Interviewer: An arginine on a target helix meets a leucine, a serine and an aspartate of the starting minibinder. The target is a transglutaminase-like superfamily protein from Mesorhizobium.

Its sequence is MLSTPNEIERIARMARAILEPIWCRWHLLDSGTVPPIPSLNTCGRSSLFLERALRDGGIDASVCRGVPQDGLELGFFDGASWRAHSWVEAEGRIIDITADQFGAPPVVIVPHPERRYRGGGRDTAAPEAIARRHRLVDEIWPLWLALASAKGRS

The binder starts as KEDRSREEIRAIYKQIIDRFMKRLRKRFGRGDDDDDDFETLESLAEAIVQLFRRSADDVDEERRRRRRRRREDD

Here is the predicted structure of the unmutated complex.
Amino acid sequence: MLSTPNEIERIARMARAILEPIWCRWHLLDSGTVPPIPSLNTCGRSSLFLERALRDGGIDASVCRGVPQDGLELGFFDGASWRAHSWVEAEGRIIDITADQFGAPPVVIVPHPERRYRGGGRDTAAPEAIARRHRLVDEIWPLWLALASAKGRS
Amino acid sequence: KEDRSREEIRAIYKQIIDRFMKRLRKRFGRGDDDDDDFETLESLAEAIVQLFRRSADDVDEERRRRRRRRREDD
């Protein structure tokens, strides 16, 4: 069952709105400092949260990842180089709520394929780091549920 | 890394929450004439405040663990 583009955009913008204050928590836990662009280095956790939010809304969504390795041009092209990056794909679209860390708009929703995005390769994070992403997303998931309940009843 | 006090961490989070609520009210407030929408945003703000209260404690506890570990490892 396909969703309208308006619903994907609404969920993506809402997910980013919730995450923006959360990014500060994550940076304080990770390093003790908050960078000037809070989305920096949050794409894995942010994409996982967005994937869950889209799925909660009935949209079949998947986190995608690209890492420039072994000479391969993978990830996100920032205009000068390929950067390791994670985003979400759903219903033939690329949905990215953390590309502003690379100078792009805060929310990017474009048809797939898009030349700035190349998925591929394995997630090279250690198993403990992957588990931590899930725990951090689980921790904030009640915020999404609170918002979804507030949106109303069906 | 800076050693921020609990008070400084709370102040940072309060500023972030205030900015977040302003943006939410601007983007999502008053689509309809419905009082429940406003109470809903207040409920979300309360949940975020509770999470951030834990954040200050979590950061402070991690700093204490790091200081203890450093002394023991010397």
């Amino acid at each position: 069952m396909l969703s309208t583009p308006n619903e994907i955009e609404r969920i993506a913008r809402m997910a980013r709105a919730i995450l923006e204050p959360i990014w500060c928590r994550w940076h304080l836990l990770d390093s003790g400092t908050v960078p000037p662009i809070p989305s920096l280095n949050t794409c894995g956790r942010s994409s996982l949260f967005l994937e869950r939010a889209l799925r909660d809304g009935g949209i079949d969504a998947s986190v995608c990842r690209g890492v420039p390795q072994d000479g391969l041009e993978l990830g996100f092209f920032d205009g000068a180089s390929w950067r390791a990056h994670s985003w979400v794909e759903a219903e033939g679209r690329i949905i990215d709520i953390t590309a502003d860390q690379f100078g792009a708009p805060p929310v990017v929703i474009v048809p797939h394929p898009e030349r700035r995005y190349r998925g591929g390769g394995r997630d090279t994070a250690a198993p403990e780091a992957i588990a931590r992403r899930h725990r951090l997303v689980d921790e904030i998931w009640p915020l999404w549920l609170a918002l979804a309940s507030a949106k109303g009843r069906s | 890394k800076e050693d921020r006090s609990r008070e400084e961490i709370r102040a940072i989070y309060k500023q972030i929450i205030d900015r977040f609520m302003k943006r939410l009210r601007k983007r999502f407030g008053r689509g309809d004439d419905d009082d429940d929408d406003f109470e809903t945003l207040e409920s979300l703000a309360e949940a975020i405040v509770q999470l951030f209260r834990r954040s200050a404690d979590d950061v402070d506890e991690e700093r204490r663990r790091r200081r203890r570990r450093r002394r023991e490892d010397d």

What are we looking at?

Designer: That arginine is the target's Arg25, at a mostly helical site covered by two binder helices and a loop. All structures and binding effects here are computed, not measured. Each round edits the baseline, the best binder so far.

Interviewer: Round one is p.Arg4Asp + p.Leu51Tyr + p.Arg66Lys. Arg4 hydrogen-bonds to target Gly32's backbone, Leu51 rests on target Arg25 and Glu139, and Arg66 grazes target Leu29. What happens?

Designer: Predicted binding is weaker, with no reliable placement of the binder. Aspartate cannot donate arginine's hydrogen bond, and tyrosine may be too bulky, but their effects cannot be separated.

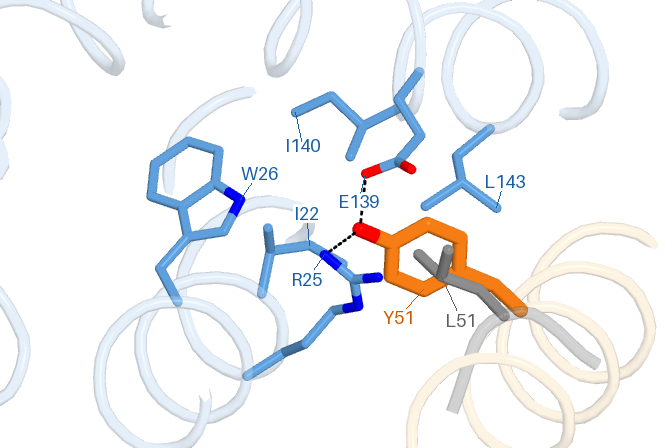
Around p.Leu51Tyr, the old side chain is gray, the new one orange, and target residues including Arg25 and Glu139 blue. Dashes in these pictures mark polar contacts in a single prediction; a bond that most other predictions lack is treated as absent in the text.

Interviewer: In p.Phe52Ile + p.Asp58Trp + p.Glu62Phe, Phe52 starts against target Pro21, Asp58 salt-bridges target Arg25 near Glu139, and Glu62 brushes target Leu29.

Designer: This comes out behind in the prediction, and its pose is uncertain. Losing the ring at 52 or trading two acids for large aromatics could be responsible.

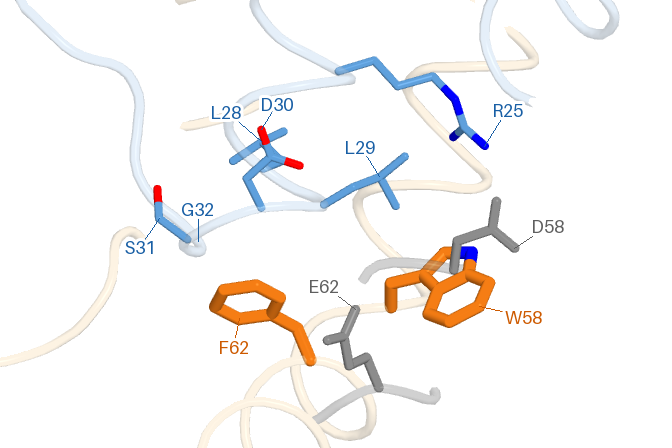
The edits p.Asp58Trp + p.Glu62Phe with target Arg25, Leu28 and Leu29.

Interviewer: What about p.Arg4Val + p.Asp58Glu, replacing the partners of target Gly32 and Arg25?

Designer: It is inferior by the score, with no dependable pose. Glutamate keeps the charge but reaches farther, while valine's side chain cannot hydrogen-bond. Either might matter.

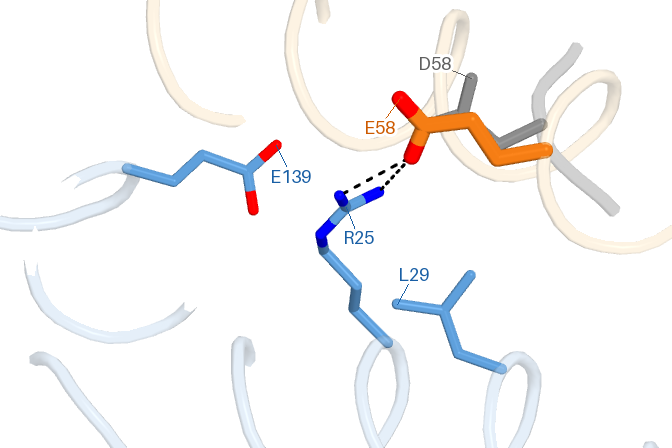
The edit p.Asp58Glu with target Arg25, Leu29 and Glu139.

Interviewer: Round four is p.Lys1Tyr + p.Leu44Val. Lys1 skims target Ser31 and Thr33, and Leu44 lies against target Leu143.

Designer: The pair is predicted to be neutral, so the starting design stays. Tyr1 settles on target Ser31, while Val44 only brushes target Leu143, Ala146 and Leu147. A small gain may offset a small loss, or neither may matter much.

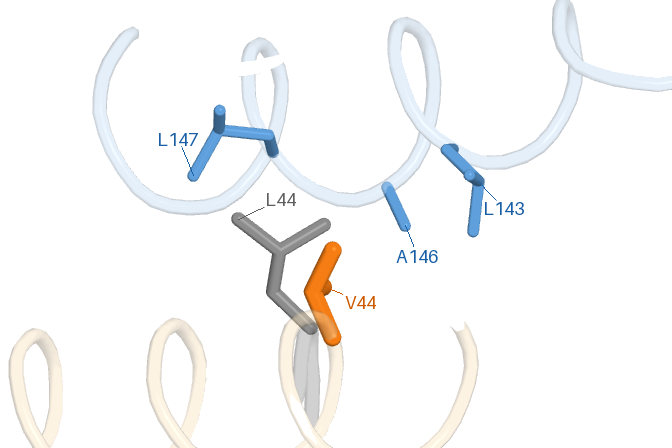
The edit p.Leu44Val with target Leu143, Ala146 and Leu147.

Interviewer: Take p.Tyr13Phe + p.Ile16Thr + p.Ala47Ser. Tyr13 contacts target Arg25 and Leu28, Ile16 covers target Pro21 and Cys24, and Ala47 grazes target Leu143.

Designer: Predicted binding is stronger, and all three enter the baseline. Phe13 adds target Cys24 to its contacts, Thr16 keeps Pro21, and Ser47 remains marginal. Binder Val59 also gains target Leu29. Shedding the hydroxyl and shrinking its neighbour may seat the ring better on this nonpolar patch, though no edit is isolated.

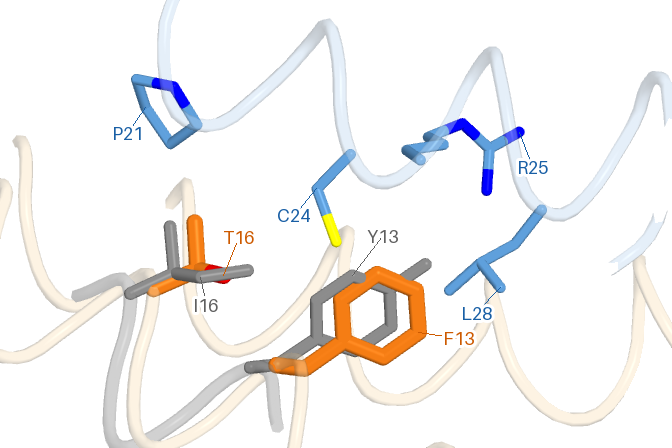
The edits p.Tyr13Phe + p.Ile16Thr with target Pro21, Cys24, Arg25 and Leu28.

Interviewer: And p.Phe52Gln + p.Val59Asn? Phe52 sits on target Pro21, and Val59 on target Leu28 and Leu29.

Designer: That falls far behind in the prediction, without a trustworthy pose. Both edits put polar amides against hydrophobic surface, where shedding water is probably costly.

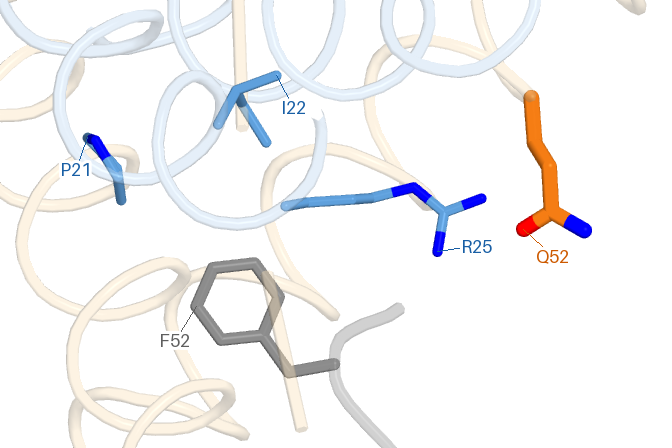
The edit p.Phe52Gln, laid onto the earlier pose, with target Pro21, Ile22 and Arg25.

Interviewer: Round seven is p.Thr40Ala alone. Thr40 presses against target Ala150.

Designer: It is predicted to be beneficial and is kept. Ala40 only skims target Leu147 and Ala150, but binder Leu44 now reaches target Ile18. A smaller side chain may let the helix settle closer, and alanine also favors helical structure more than threonine does.

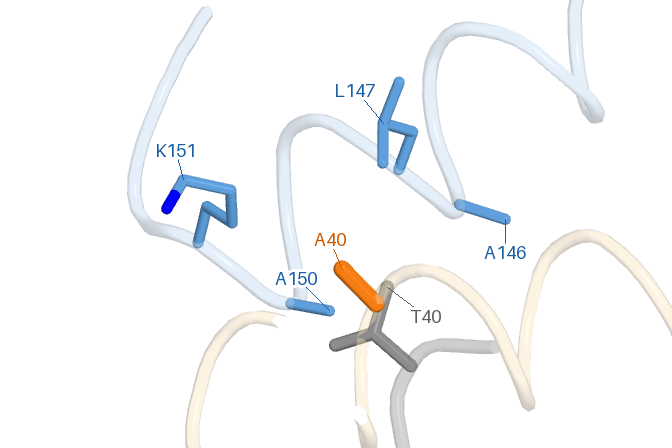
The edit p.Thr40Ala with target Ala146, Leu147, Ala150 and Lys151.

Interviewer: How does p.Asp37Glu + p.Leu51Lys fare? Asp37 forms a salt bridge with target Lys151, and Leu51 lies on target Arg25 and Glu139.

Designer: Predicted binding is much weaker, and no convincing pose emerges. Lysine might pair with Glu139, but it also brings positive charge beside Arg25. The longer acid at 37 could contribute too.

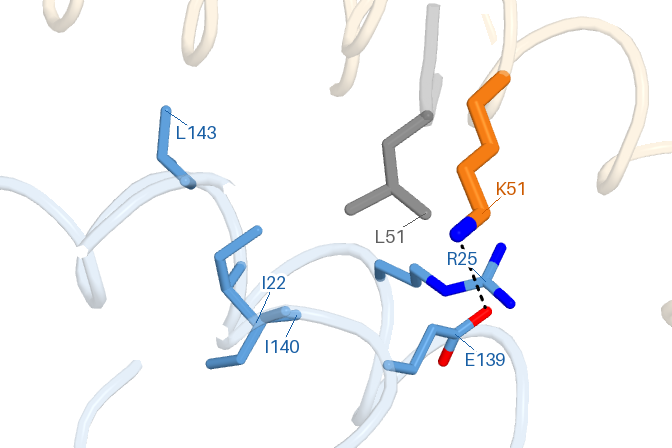
The edit p.Leu51Lys with target Ile22, Arg25, Glu139 and Leu143.

Interviewer: Consider p.Phe20Leu + p.Ser43Ala. Phe20 now rests on target Pro21, and Ser43 just reaches target Ala146.

Designer: The pair is superior by the score and becomes the baseline. The binder shifts, placing Leu20 on target Ala17 and Ile18, while Ala43 has no lasting contact. Binder Arg4 trades its hydrogen bond to target Gly32 for bonds to Thr33 and Val34, and binder Ile9 replaces Ile12 against target Leu28. Leucine may fit the helix surface better, but the alanine could be helping.

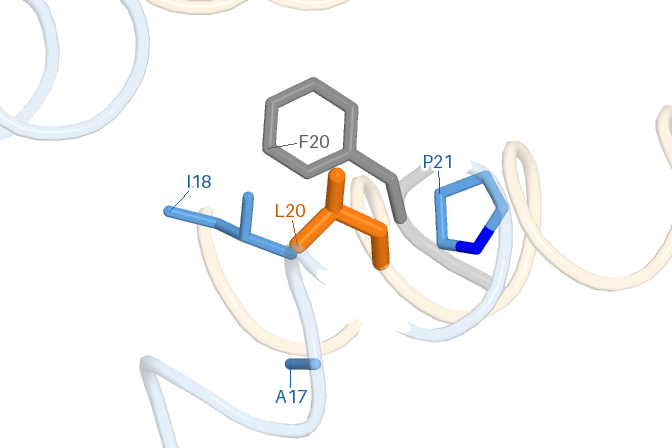
The edit p.Phe20Leu, with the old binder laid onto the new pose, beside target Ala17, Ile18 and Pro21.

Interviewer: Round ten is p.Phe28Leu. In this pose, Phe28 leans on target Lys151.

Designer: The edit is predicted to be deleterious. The leucine still touches Lys151, and binder Arg27 even leaves the like charges of target Arg10 and Lys151, so the contacts don't explain it. Perhaps an aromatic face suits lysine's chain and charge better.

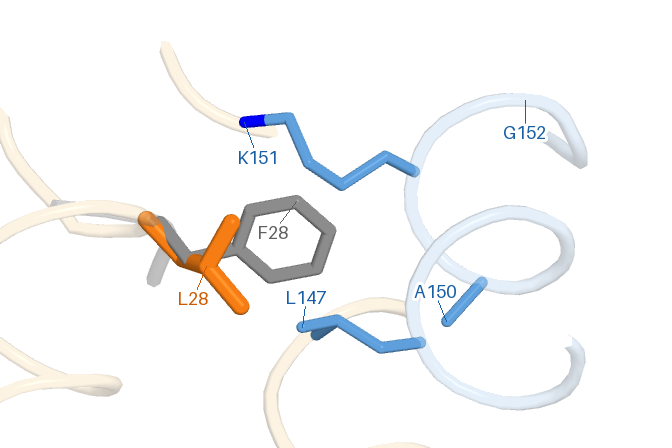
The edit p.Phe28Leu with target Leu147, Ala150 and Lys151.

Interviewer: What of p.Asp36Arg? Asp36 has no consistent target contact.

Designer: It is far inferior by the score. Arg36 finds no stable partner either, but the pose moves. Binder Arg4 loses its bonds to target Thr33 and Val34, and binder Phe13 leaves target Pro21 for Arg25 and Leu28. The acid may stabilize the start of its helix, or complement the target's nearby Lys151 and Arg153. Arginine would do neither.

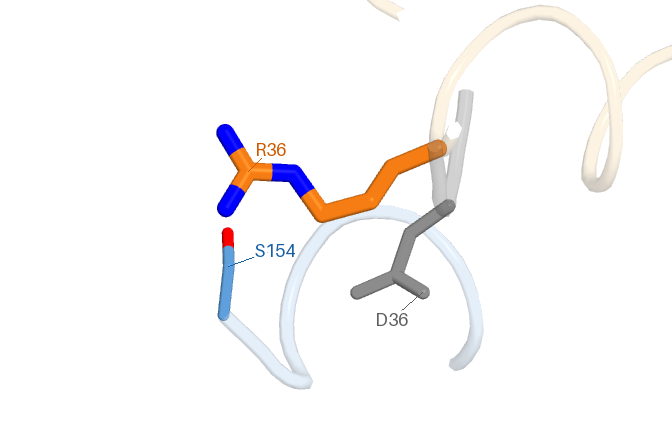
The edit p.Asp36Arg, with the old binder laid onto the new pose, beside target Ser154.

Interviewer: Round twelve is p.Ile12Leu + p.Phe52Tyr. Ile12 grazes target Cys24, and Phe52 now covers target Cys24 and Leu28.

Designer: This comes out ahead in the prediction, and both edits carry forward. Leu12 nestles against target Cys24 and Pro38, while Tyr52 keeps the ring's contacts. Binder Arg4 adds hydrogen bonds to the backbone of target Pro35 and Pro36, and lies against Pro36. Closer contact with that loop plausibly helps, though neither edit can take sole credit.

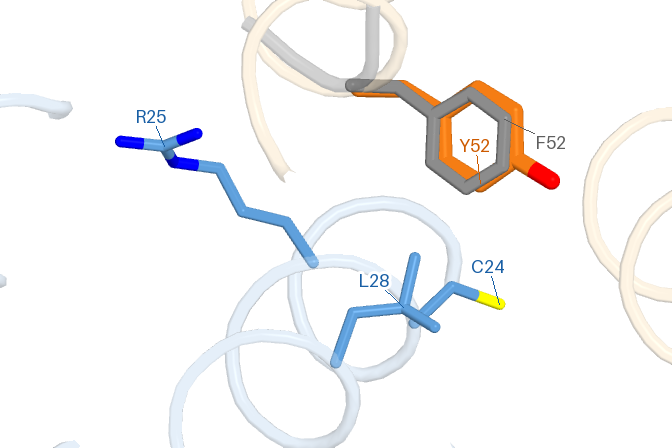
The edit p.Phe52Tyr with target Cys24, Arg25 and Leu28.

Interviewer: And p.Leu20Gln + p.Asp36Arg? Leu20 sits on target Ala17 and Ile18, and Asp36 now brushes target Arg153.

Designer: The combination is predicted to be strongly deleterious. Gln20 moves to target Glu20 and Pro21, and Arg36 skims target Ala150 and Lys151. Binder Arg23 gains a salt bridge with target Glu20, but binder Arg4 loses target Pro36. Arg36 already did much harm alone, so glutamine's share is unclear.

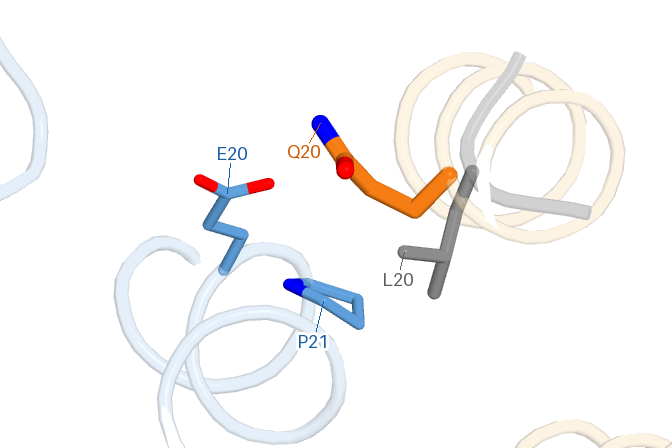
The edit p.Leu20Gln, with the old binder laid onto the new pose, beside target Glu20 and Pro21.

Interviewer: Take p.Lys1Val + p.Ile48Phe + p.Asp58Trp. Lys1 grazes target Pro36, Ile48 contacts target Pro21 and Leu143, and Asp58 pairs with target Arg25.

Designer: The variant lands far behind in the prediction and cannot be placed reliably. Phenylalanine may crowd the space between two target helices, and tryptophan removes the salt-bridging acid.

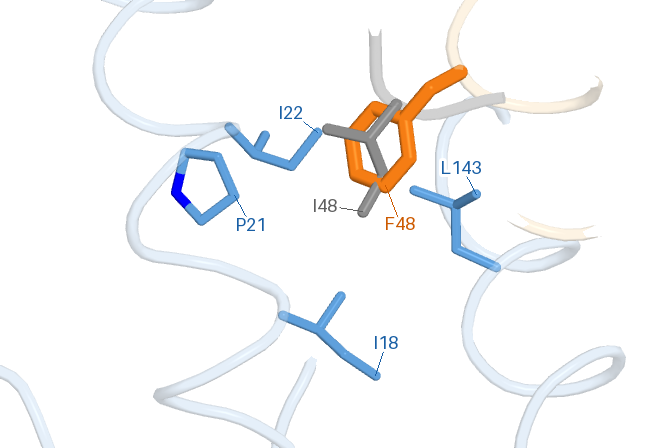
The edit p.Ile48Phe with target Ile18, Pro21, Ile22 and Leu143.

Interviewer: Round fifteen is p.Leu20Met + p.Asp37Gln + p.Ser55Tyr. Leu20 covers target Ala17 and Ile18, Asp37 hydrogen-bonds to target Ser154, and Ser55 bonds to target Arg25 while touching Leu28.

Designer: Predicted binding drops sharply, and the pose is unresolved. Tyrosine may not fit where serine sits so close to the target, although the other edits remain suspects.

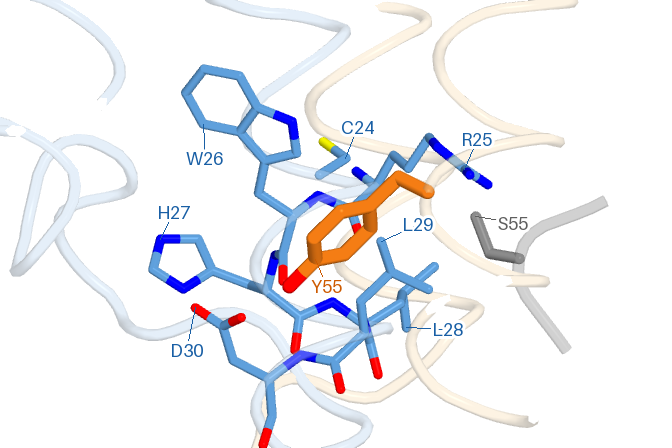
The edit p.Ser55Tyr, laid onto the earlier pose, with target Arg25, Leu28 and Leu29.

Interviewer: What about p.Ile9Val + p.Leu44Val + p.Arg65Ala? Ile9 rests on target Thr33 and Val34, Leu44 on target Leu143, and Arg65 has no regular partner.

Designer: It is about level by the score, so the baseline stands. Val9 contacts target Leu28 and Val34, Val44 contacts target Leu143 and Leu147, and Ala65 stays free. Binder Asp58 loses its salt bridge with target Arg25, but also escapes the like charge of Glu139. New packing, such as binder Ile48 on target Ile22, may compensate as well.

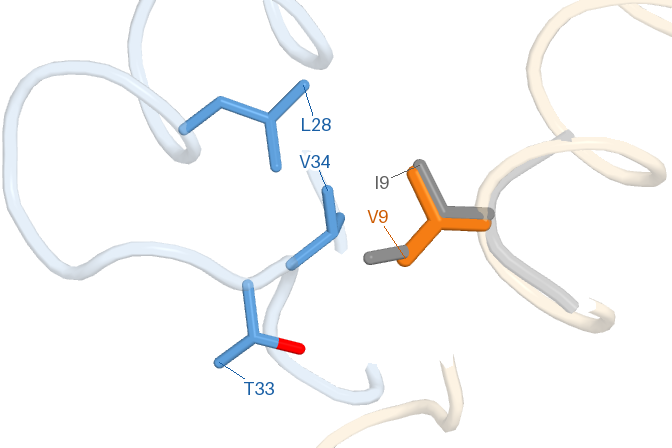
The edit p.Ile9Val with target Leu28, Thr33 and Val34.

Interviewer: And p.Leu20Gln + p.Arg54Glu? Leu20 lies on target Ala17 and Ile18, and Arg54 sits near the like charge of target Arg25.

Designer: Predicted binding is far weaker, with no credible pose. Glutamate should relieve that repulsion, so glutamine on a nonpolar patch seems the likelier cause, but it is never tested alone.

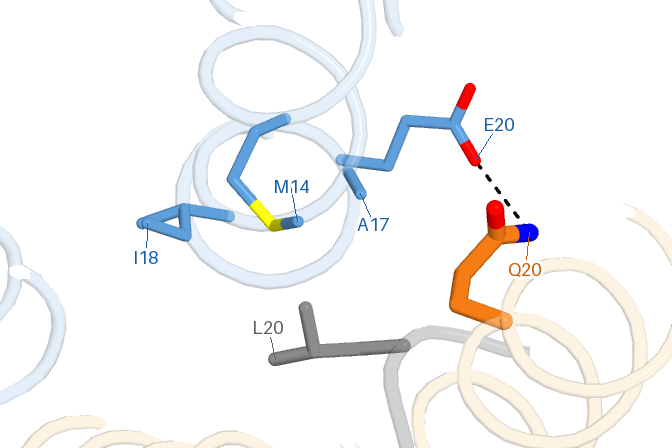
The edit p.Leu20Gln with target Met14, Ala17, Ile18 and Glu20.

Interviewer: Which design is best overall?

Designer: The round twelve baseline, carrying p.Ile12Leu + p.Tyr13Phe + p.Ile16Thr + p.Phe20Leu + p.Thr40Ala + p.Ser43Ala + p.Ala47Ser + p.Phe52Tyr. It comes out far ahead of the start in the prediction, with a confidently modelled interface.

Its sequence is KEDRSREEIRALFKQTIDRLMKRLRKRFGRGDDDDDDFEALEALAESIVQLYRRSADDVDEERRRRRRRRREDD

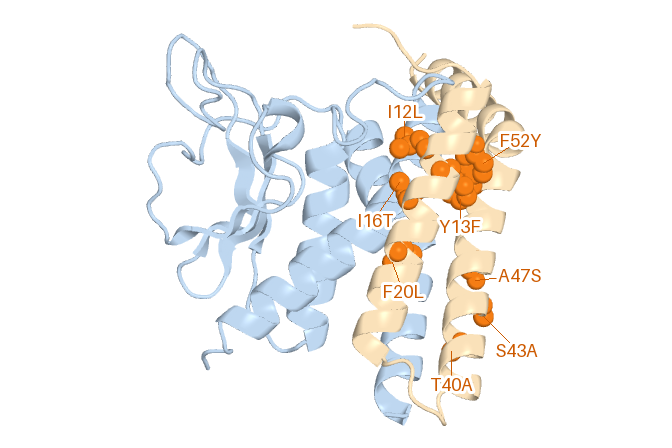
The final complex, with the target pale blue, the binder pale orange, and side chains that differ from the start as orange spheres.

Interviewer: So what does this target want from a binder?

Designer: The predictions favor close nonpolar coverage of the target helix running through Ala17, Ile18, Pro21, Cys24 and Leu28. On the binder, that means leucines at 12 and 20 and aromatic rings at 13 and 52, with Ile48 spanning target Pro21 and Leu143. Small alanine is preferred to threonine at 40, and phenylalanine to leucine at 28, against target Lys151. Valine appears tolerated at 9 and 44.

At the edges, the favored design has Arg4 bonding to the backbone of the target's loop from Thr33 to Pro36. It meets target Arg25 with Leu51, a small Ser55 and Asp58, although that salt bridge can be lost without a net predicted cost.

The clearest thing to avoid is arginine at binder position 36, even though the aspartate there hardly contacts the target. With less certainty, because those edits come in groups, the predictions also disfavor polar side chains at 20, 52 and 59, lysine at 51, and bulky aromatics at 48, 51, 55 and 58.